Interviewer: How does a binder grip a surface made of loops, an exposed tryptophan and scattered acidic side chains? That is the problem at this site on a Rieske domain-containing protein from Actinomycetes.

The target sequence is: MIQLCPIADLTPGAVTRIARPDVPVPLALVKVGERVFCVDDTCSHETASLSDGWLDGHEIECPLHESRFDLRTGRPDCPPARRPIRTHVVQVVDGMVCVEEASLALTAETAR

The starting minibinder, 75 residues long, is: GREYLIRYRVDEDSKGNPYLQMMIKYYDENGELHVVRPKSYSHPNNMVFPLKNLKDKSDEEIREIVEEIVKELLQ

Backbone model:
């Protein structure tokens, strides 16, 4: 398990970016109600950061082309994005948001 | 000067606490996107601001708050 940040650091309405050496890819964290969602921070359509985008309920909008992705499934809801973003299951352990290292592994199939 | 695109919304968290969500972006002379962020390094995109006394604020008062935030961020 990799510890990402305290759950107290997740502000409703905000997208929190995690980018550091022990995390193989940048991650975006969002708290909606009592649930925490974690996705890859890089938009699948372009190299834009989703944490720079717009949060609307369970959807995050890329700032560059305004593609919207469902945080629960990673799937885009309309063009121009055609590929989903990865989602990661997280746990809150002693007030810390944690993710399994295996979930973050890079594979050739992740690019597809 | 520079043209900024500003998006904002007043919303409530799951406990009913009001907050202001903002996004400020611009495209430079090469057409590349830039998103304005607070200067804090710990969580680089924290553009959510708690609002006090929400029911006492008009749409105009909210717009004035947004303009002050933009002014401070663009200094």
């Amino acid at each position: 398990m990799i510890q990402l940040c305290p759950i107290a650091d997740l502000t409703p309405g905000a997208v929190t970016r995690i980018a550091r050496p022990d995390v193989p890819v940048p991650l975006a964290l969002v708290k909606v109600g009592e649930r925490v969602f974690c996705v890859d921070d890089t938009c699948s359509h372009e190299t834009a950061s989703l944490s720079d985008g717009w949060l609307d309920g369970h959807e995050i909008e890329c700032p560059l082309h305004e593609s919207r992705f469902d945080l629960r499934t990673g799937r885009p809801d309309c063009p121009p994005a055609r590929r989903p973003i990865r989602t990661h299951v997280v746990q809150v352990v002693d007030g810390m948001v944690c993710v399994e290292e295996a979930s973050l592994a890079l594979t050739a199939e992740t690019a597809r | 000067g520079r043209e900024y695109l500003i998006r904002y919304r007043v919303d409530e968290d799951s406990k009913g606490n009001p907050y202001l969500q903002m996004m400020i972006k611009y495209y430079d002379e090469n057409g590349e996107l830039h998103v304005v962020r607070p200067k804090s390094y710990s969580h680089p995109n924290n553009m959510v601001f708690p609002l006090k006394n929400l029911k006492d604020k008009s749409d105009e008062e909210i717009r004035e708050i947004v303009e002050e935030i933009v002014k401070e961020l663009l200094q």

Designer: It has to cover nonpolar surface while compensating polar groups for the water they lose. Every structure and outcome here reflects a prediction of the interface, not a lab measurement.

Interviewer: Is the N46D variant expected to keep, gain or lose binding?

Designer: Likely to keep it. The binder's loop residue Asn46 only grazes target Thr11 and Ala14, and aspartate makes no lasting contact, so there seems little to lose. Nearby loop contacts with target Thr16 and Ser51 disappear at no evident cost. The start remains the working design.

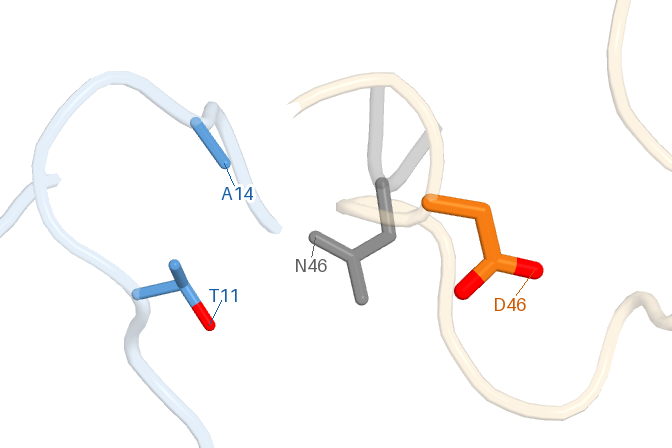
N46D near target Thr11 and Ala14, with the old side chain gray, the new one orange and target residues blue. Throughout, dashed lines are the polar contacts of just the one model drawn; the text goes by what most predictions agree on, which may be fewer bonds.

Interviewer: Would N45D hurt how this binder sticks?

Designer: No, likely no real effect. This loop position leaves target Ser51 and just brushes Ala14. Binder Arg37 and Pro44 gain contacts while Gln21 loses a hydrogen bond, changes that may cancel. The mutation is not kept.

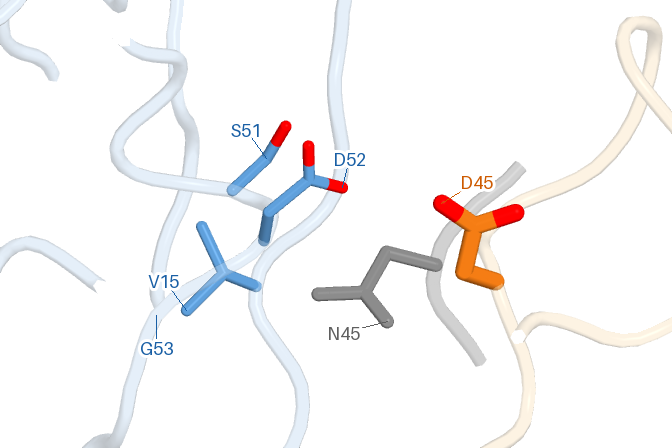
N45D beside target Val15, Ser51, Asp52 and Gly53.

Interviewer: How would binding shift if the binder took on R7Y?

Designer: It would likely weaken sharply. Arg7, on the binder's first strand, lies against target Trp54 and forms a salt bridge with Glu61, despite the like charge of target Arg68 nearby. With tyrosine, the binder cannot be placed reliably, perhaps because that bridge is gone.

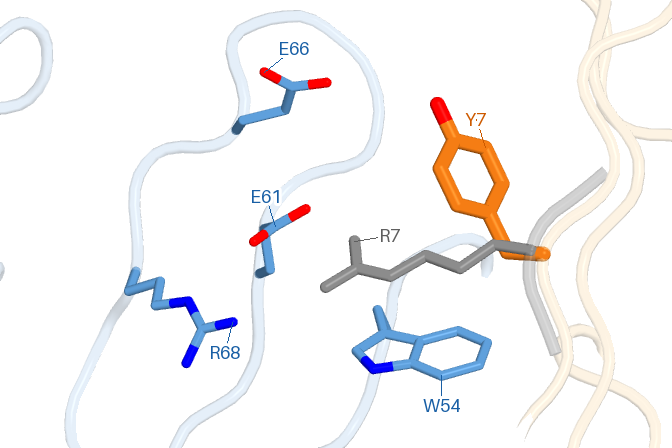
R7Y with target Trp54, Glu61, Glu66 and Arg68.

Interviewer: Should R7L keep, gain or lose binding?

Designer: Likely to lose a great deal. No dependable arrangement of the complex emerges. Leucine could in principle cover a tryptophan, so I infer that nonpolar surface cannot replace arginine's reach and charge.

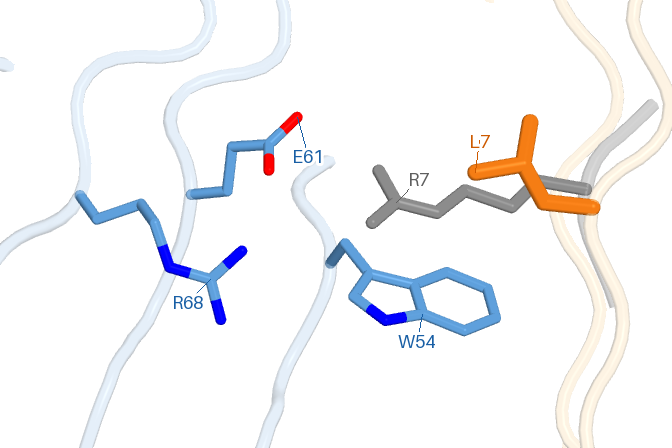
R7L with target Trp54, Glu61 and Arg68.

Interviewer: Would R37K hurt?

Designer: No, it's predicted to make little difference. Lysine preserves this binder loop's salt bridge to target Asp52, suggesting that either positive side chain serves. The working design keeps arginine.

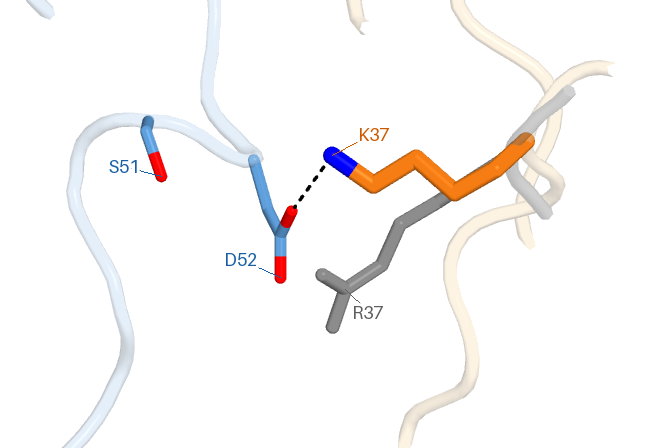
R37K beside target Ser51 and Asp52.

Interviewer: How would binding shift with Q21L?

Designer: It would probably fall steeply. Gln21, on the binder's second strand, rests against target Trp54 and hydrogen-bonds to the backbone of Gly13 and Leu55. Leucine's side chain cannot make those bonds, which may be why the binder's placement becomes uncertain.

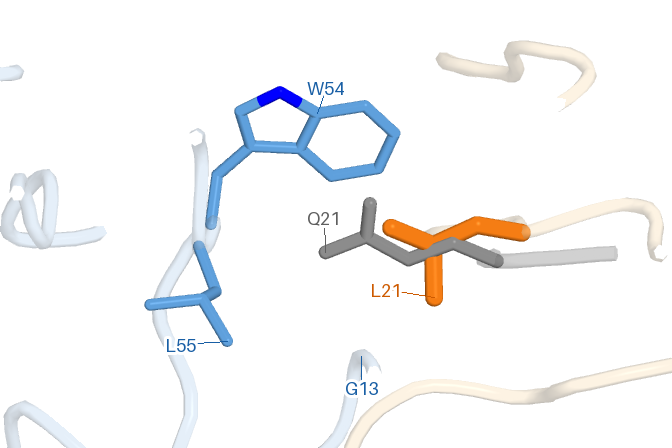
Q21L among target Gly13, Trp54 and Leu55.

Interviewer: And is Q21R expected to keep, gain or lose binding?

Designer: Likely to lose it badly, again without a trustworthy docked structure. Arginine can donate hydrogen bonds, but it is longer and charged, and may not fit where glutamine meets the target backbone.

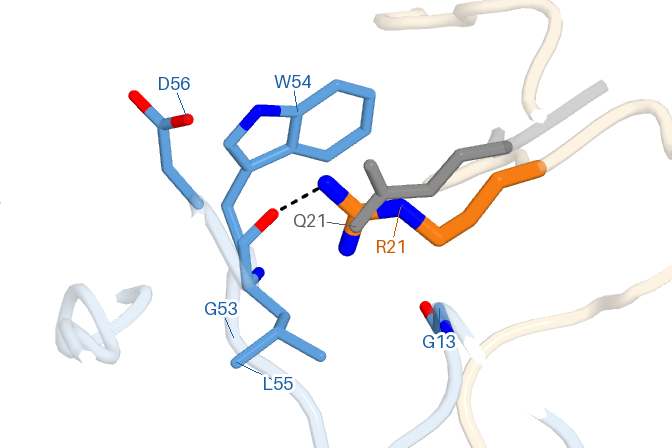
Q21R with target Gly13, Gly53, Trp54, Leu55 and Asp56.

Interviewer: Would N45G hurt the interaction?

Designer: No, it's predicted to help, and this becomes the working design. Asparagine leaned on target Ser51, whereas glycine only skims Ser51 and Val15. Yet binder Pro44 gains a backbone hydrogen bond with target Arg17, and binder Val35 meets target Pro63. Binder Gln21 settles against target Leu55, though it loses its bond to Gly13. Glycine's small size and flexibility may let the loop seat more closely.

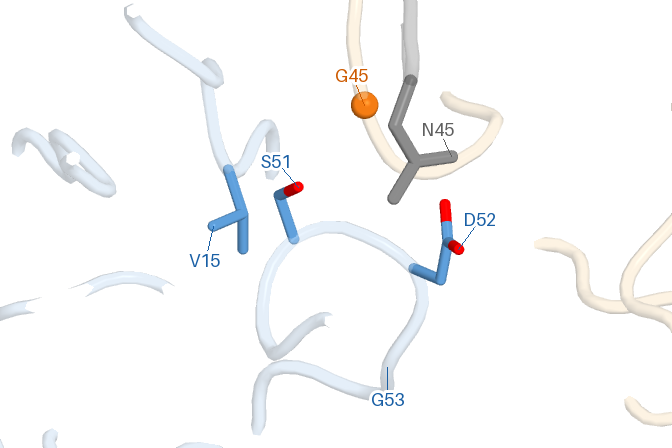
N45G near target Val15, Ser51, Asp52 and Gly53.

Interviewer: How would binding shift if that design took on N46L?

Designer: It would likely weaken greatly. In the glycine-containing loop, binder Asn46 nestles against target Ala14 and Val15, hydrogen-bonds to the backbone of Gly13 and Val15, and pairs its own backbone with Ser51. Leucine moves over to target Trp54 and Leu55, and the loop's bond to Arg17 goes. The amide appears to anchor the loop.

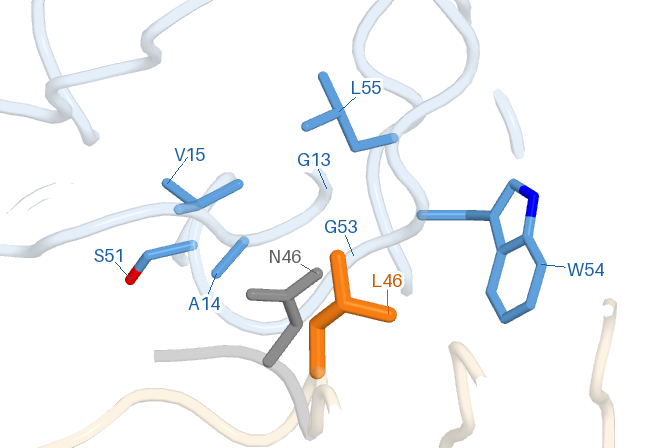
N46L with target Gly13, Ala14, Val15, Ser51, Trp54 and Leu55.

Interviewer: What is expected of G45W: binding kept, gained or lost?

Designer: Likely lost, by a wide margin. Tryptophan makes only glancing contact with target Val15, and the contacts that glycine brought with Arg17, Leu55 and Pro63 vanish. That fits a loop needing room or flexibility here.

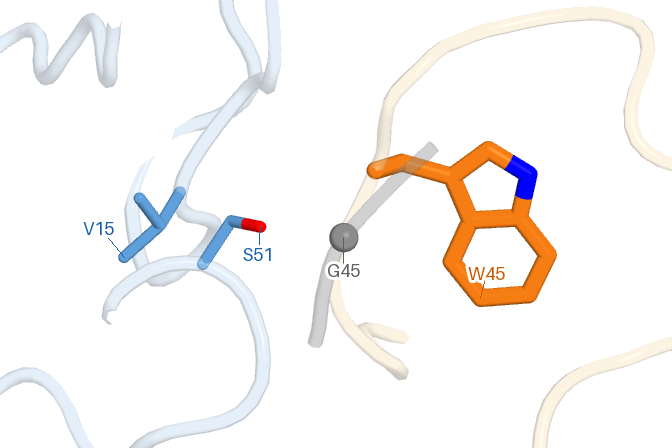
G45W beside target Val15 and Ser51.

Interviewer: Would P18Q hurt how the binder holds on?

Designer: No, it's expected to help, and it is carried forward. Neither residue, on the binder's second strand, touches the target consistently, so the contacts don't explain the gain. Replacing proline restores a backbone NH and might steady the strand.

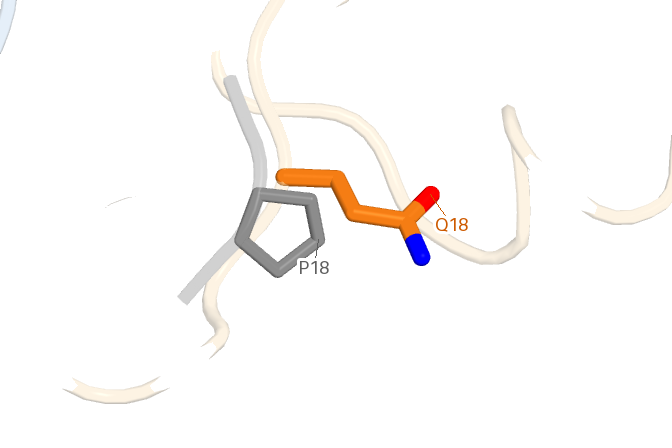
P18Q, with no target residue close enough to be drawn.

Interviewer: How would binding respond to R9D?

Designer: It would likely weaken. Arg9, on the binder's first strand, touches target Trp54, hydrogen-bonds to the Leu55 backbone and forms a salt bridge with Asp56. Aspartate retains only the tryptophan contact, and its negative charge probably suits Asp56 poorly.

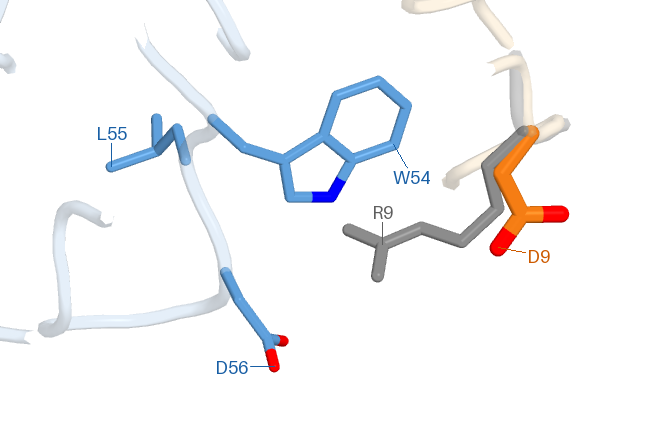
R9D with target Trp54, Leu55 and Asp56.

Interviewer: On the present working design, would N46D keep, gain or lose binding?

Designer: Likely to lose a lot. Binder Asn46 now bonds to the target backbone, whereas aspartate finds no stable contact, and other contacts with target Thr16 and Pro63 slip too. Aspartate lacks the amide's hydrogen-bond donor. The same mutation was neutral at the start, presumably because the asparagine was not yet engaged.

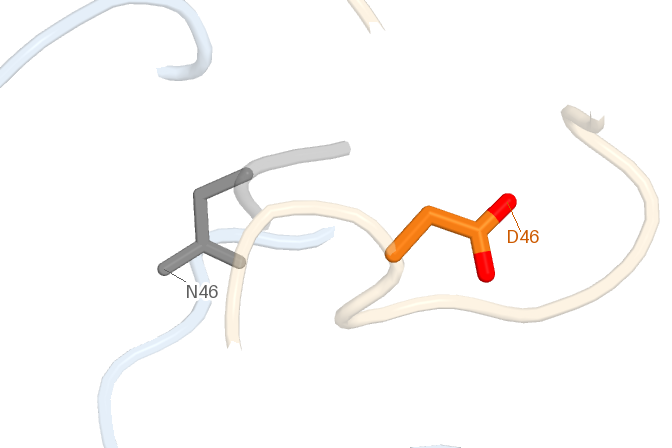
N46D, with the old binder laid onto the new pose and no target residue close enough to be drawn.

Interviewer: Would Y19F hurt?

Designer: Yes, it's predicted to hurt. Both rings, on the binder's second strand, cover target Pro12 and Gly13, and binder His43 even gains contacts. The hydroxyl seems to matter, but the contacts don't show why.

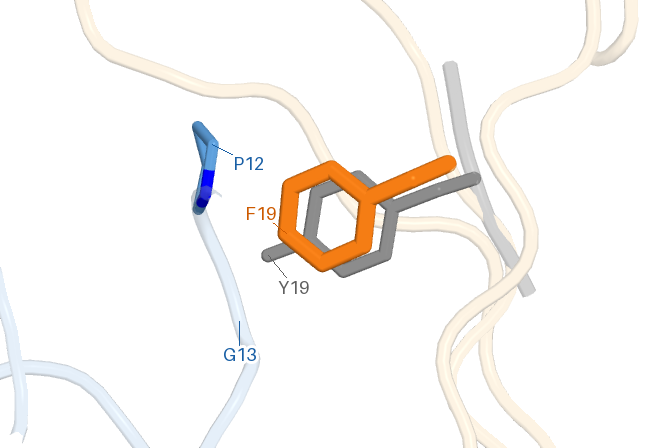
Y19F against target Pro12 and Gly13.

Interviewer: How would binding shift with R7Q?

Designer: It would likely drop severely. Glutamine still lies against target Trp54 but loses the salt bridge to Glu61. Together with the tyrosine and leucine designs, this points to a need for positive charge.

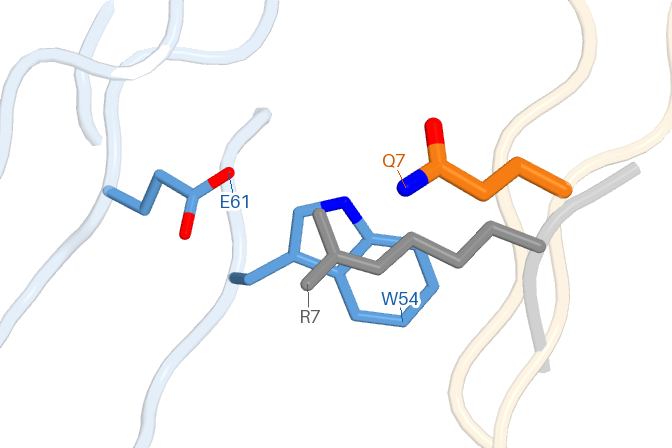
R7Q beside target Trp54 and Glu61.

Interviewer: Is K25R expected to keep, gain or lose binding?

Designer: Likely to gain, and it joins the working design. Both side chains reach from the binder's second strand to hydrogen-bond with the backbone of target Pro63, while binder His43 picks up contact with target Thr16. Arginine may offer better bonding geometry, though the contacts leave that open.

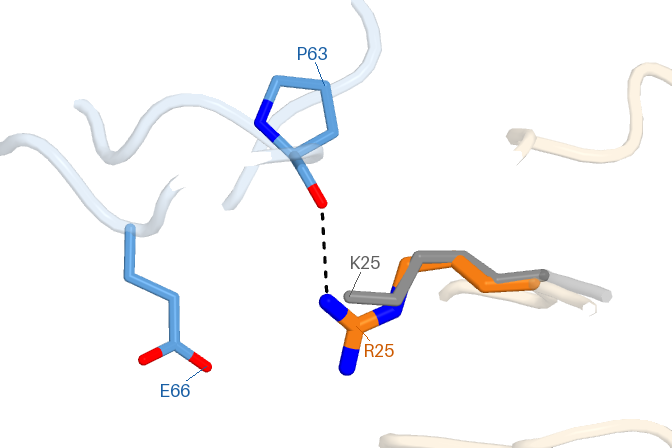
K25R near target Pro63 and Glu66.

Interviewer: Would Y19I hurt how the binder sticks?

Designer: Yes, it's predicted to hurt considerably, leaving the binder without a convincing position. Branched isoleucine probably cannot reproduce the flat face that tyrosine presents to target Pro12 and Gly13, and it also lacks the hydroxyl.

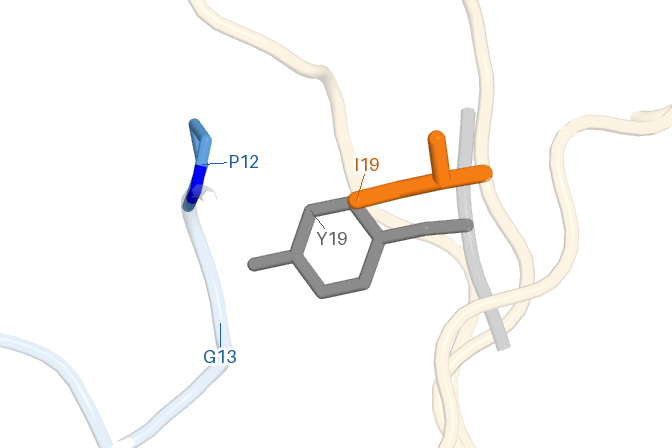
Y19I with target Pro12 and Gly13.

Interviewer: How would binding shift with M22Y?

Designer: It would likely weaken a great deal. Either residue, on the binder's second strand, hardly reaches target Trp54, and binder His43 loses contact with target Thr16. That seems too little to explain the drop, so the ring may be disturbing the binder's own fold.

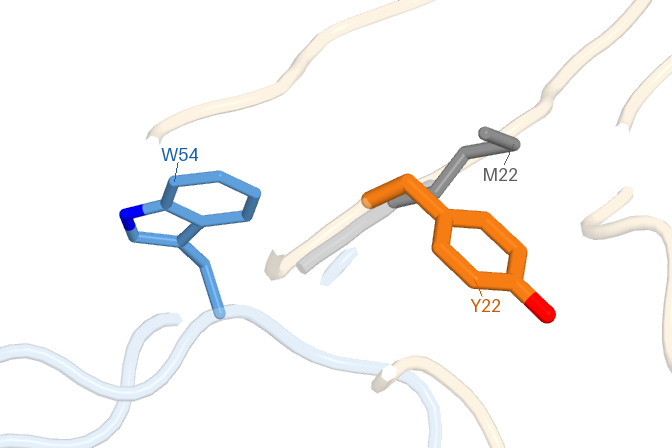
M22Y near target Trp54.

Interviewer: Which design comes out best overall?

Designer: The one carrying P18Q/K25R/N45G, which is predicted to bind far better than the start.

Its sequence is: GREYLIRYRVDEDSKGNQYLQMMIRYYDENGELHVVRPKSYSHPGNMVFPLKNLKDKSDEEIREIVEEIVKELLQ

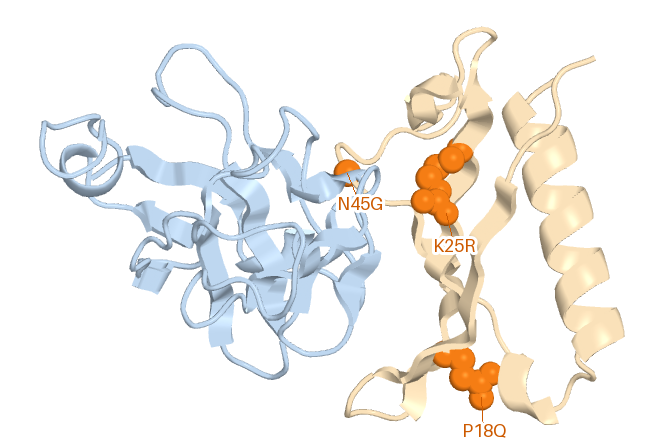
The whole final complex, with the target pale blue, the binder pale orange and the P18Q/K25R/N45G changes as orange spheres.

Interviewer: What does this target want from a binder, then?

Designer: The predictions favor long, positive side chains around target Trp54, with binder Arg7 pairing with target Glu61 and binder Arg9 with target Asp56. Either arginine or lysine at binder position 37 serves target Asp52.

They also favor hydrogen bonds to the target's backbone, from the amides of binder Gln21 and Asn46 and from binder Arg25, along with binder Tyr19 lying over target Pro12 and Gly13. Glycine at binder position 45 and glutamine at 18 appear to help indirectly.

On the binder, they argue against neutral replacements for Arg7, aspartate at 9 or at an engaged 46, leucine for either interface amide, arginine at 21, and bulky rings at 22 or 45. Tyr19 is best left with both its ring and its hydroxyl.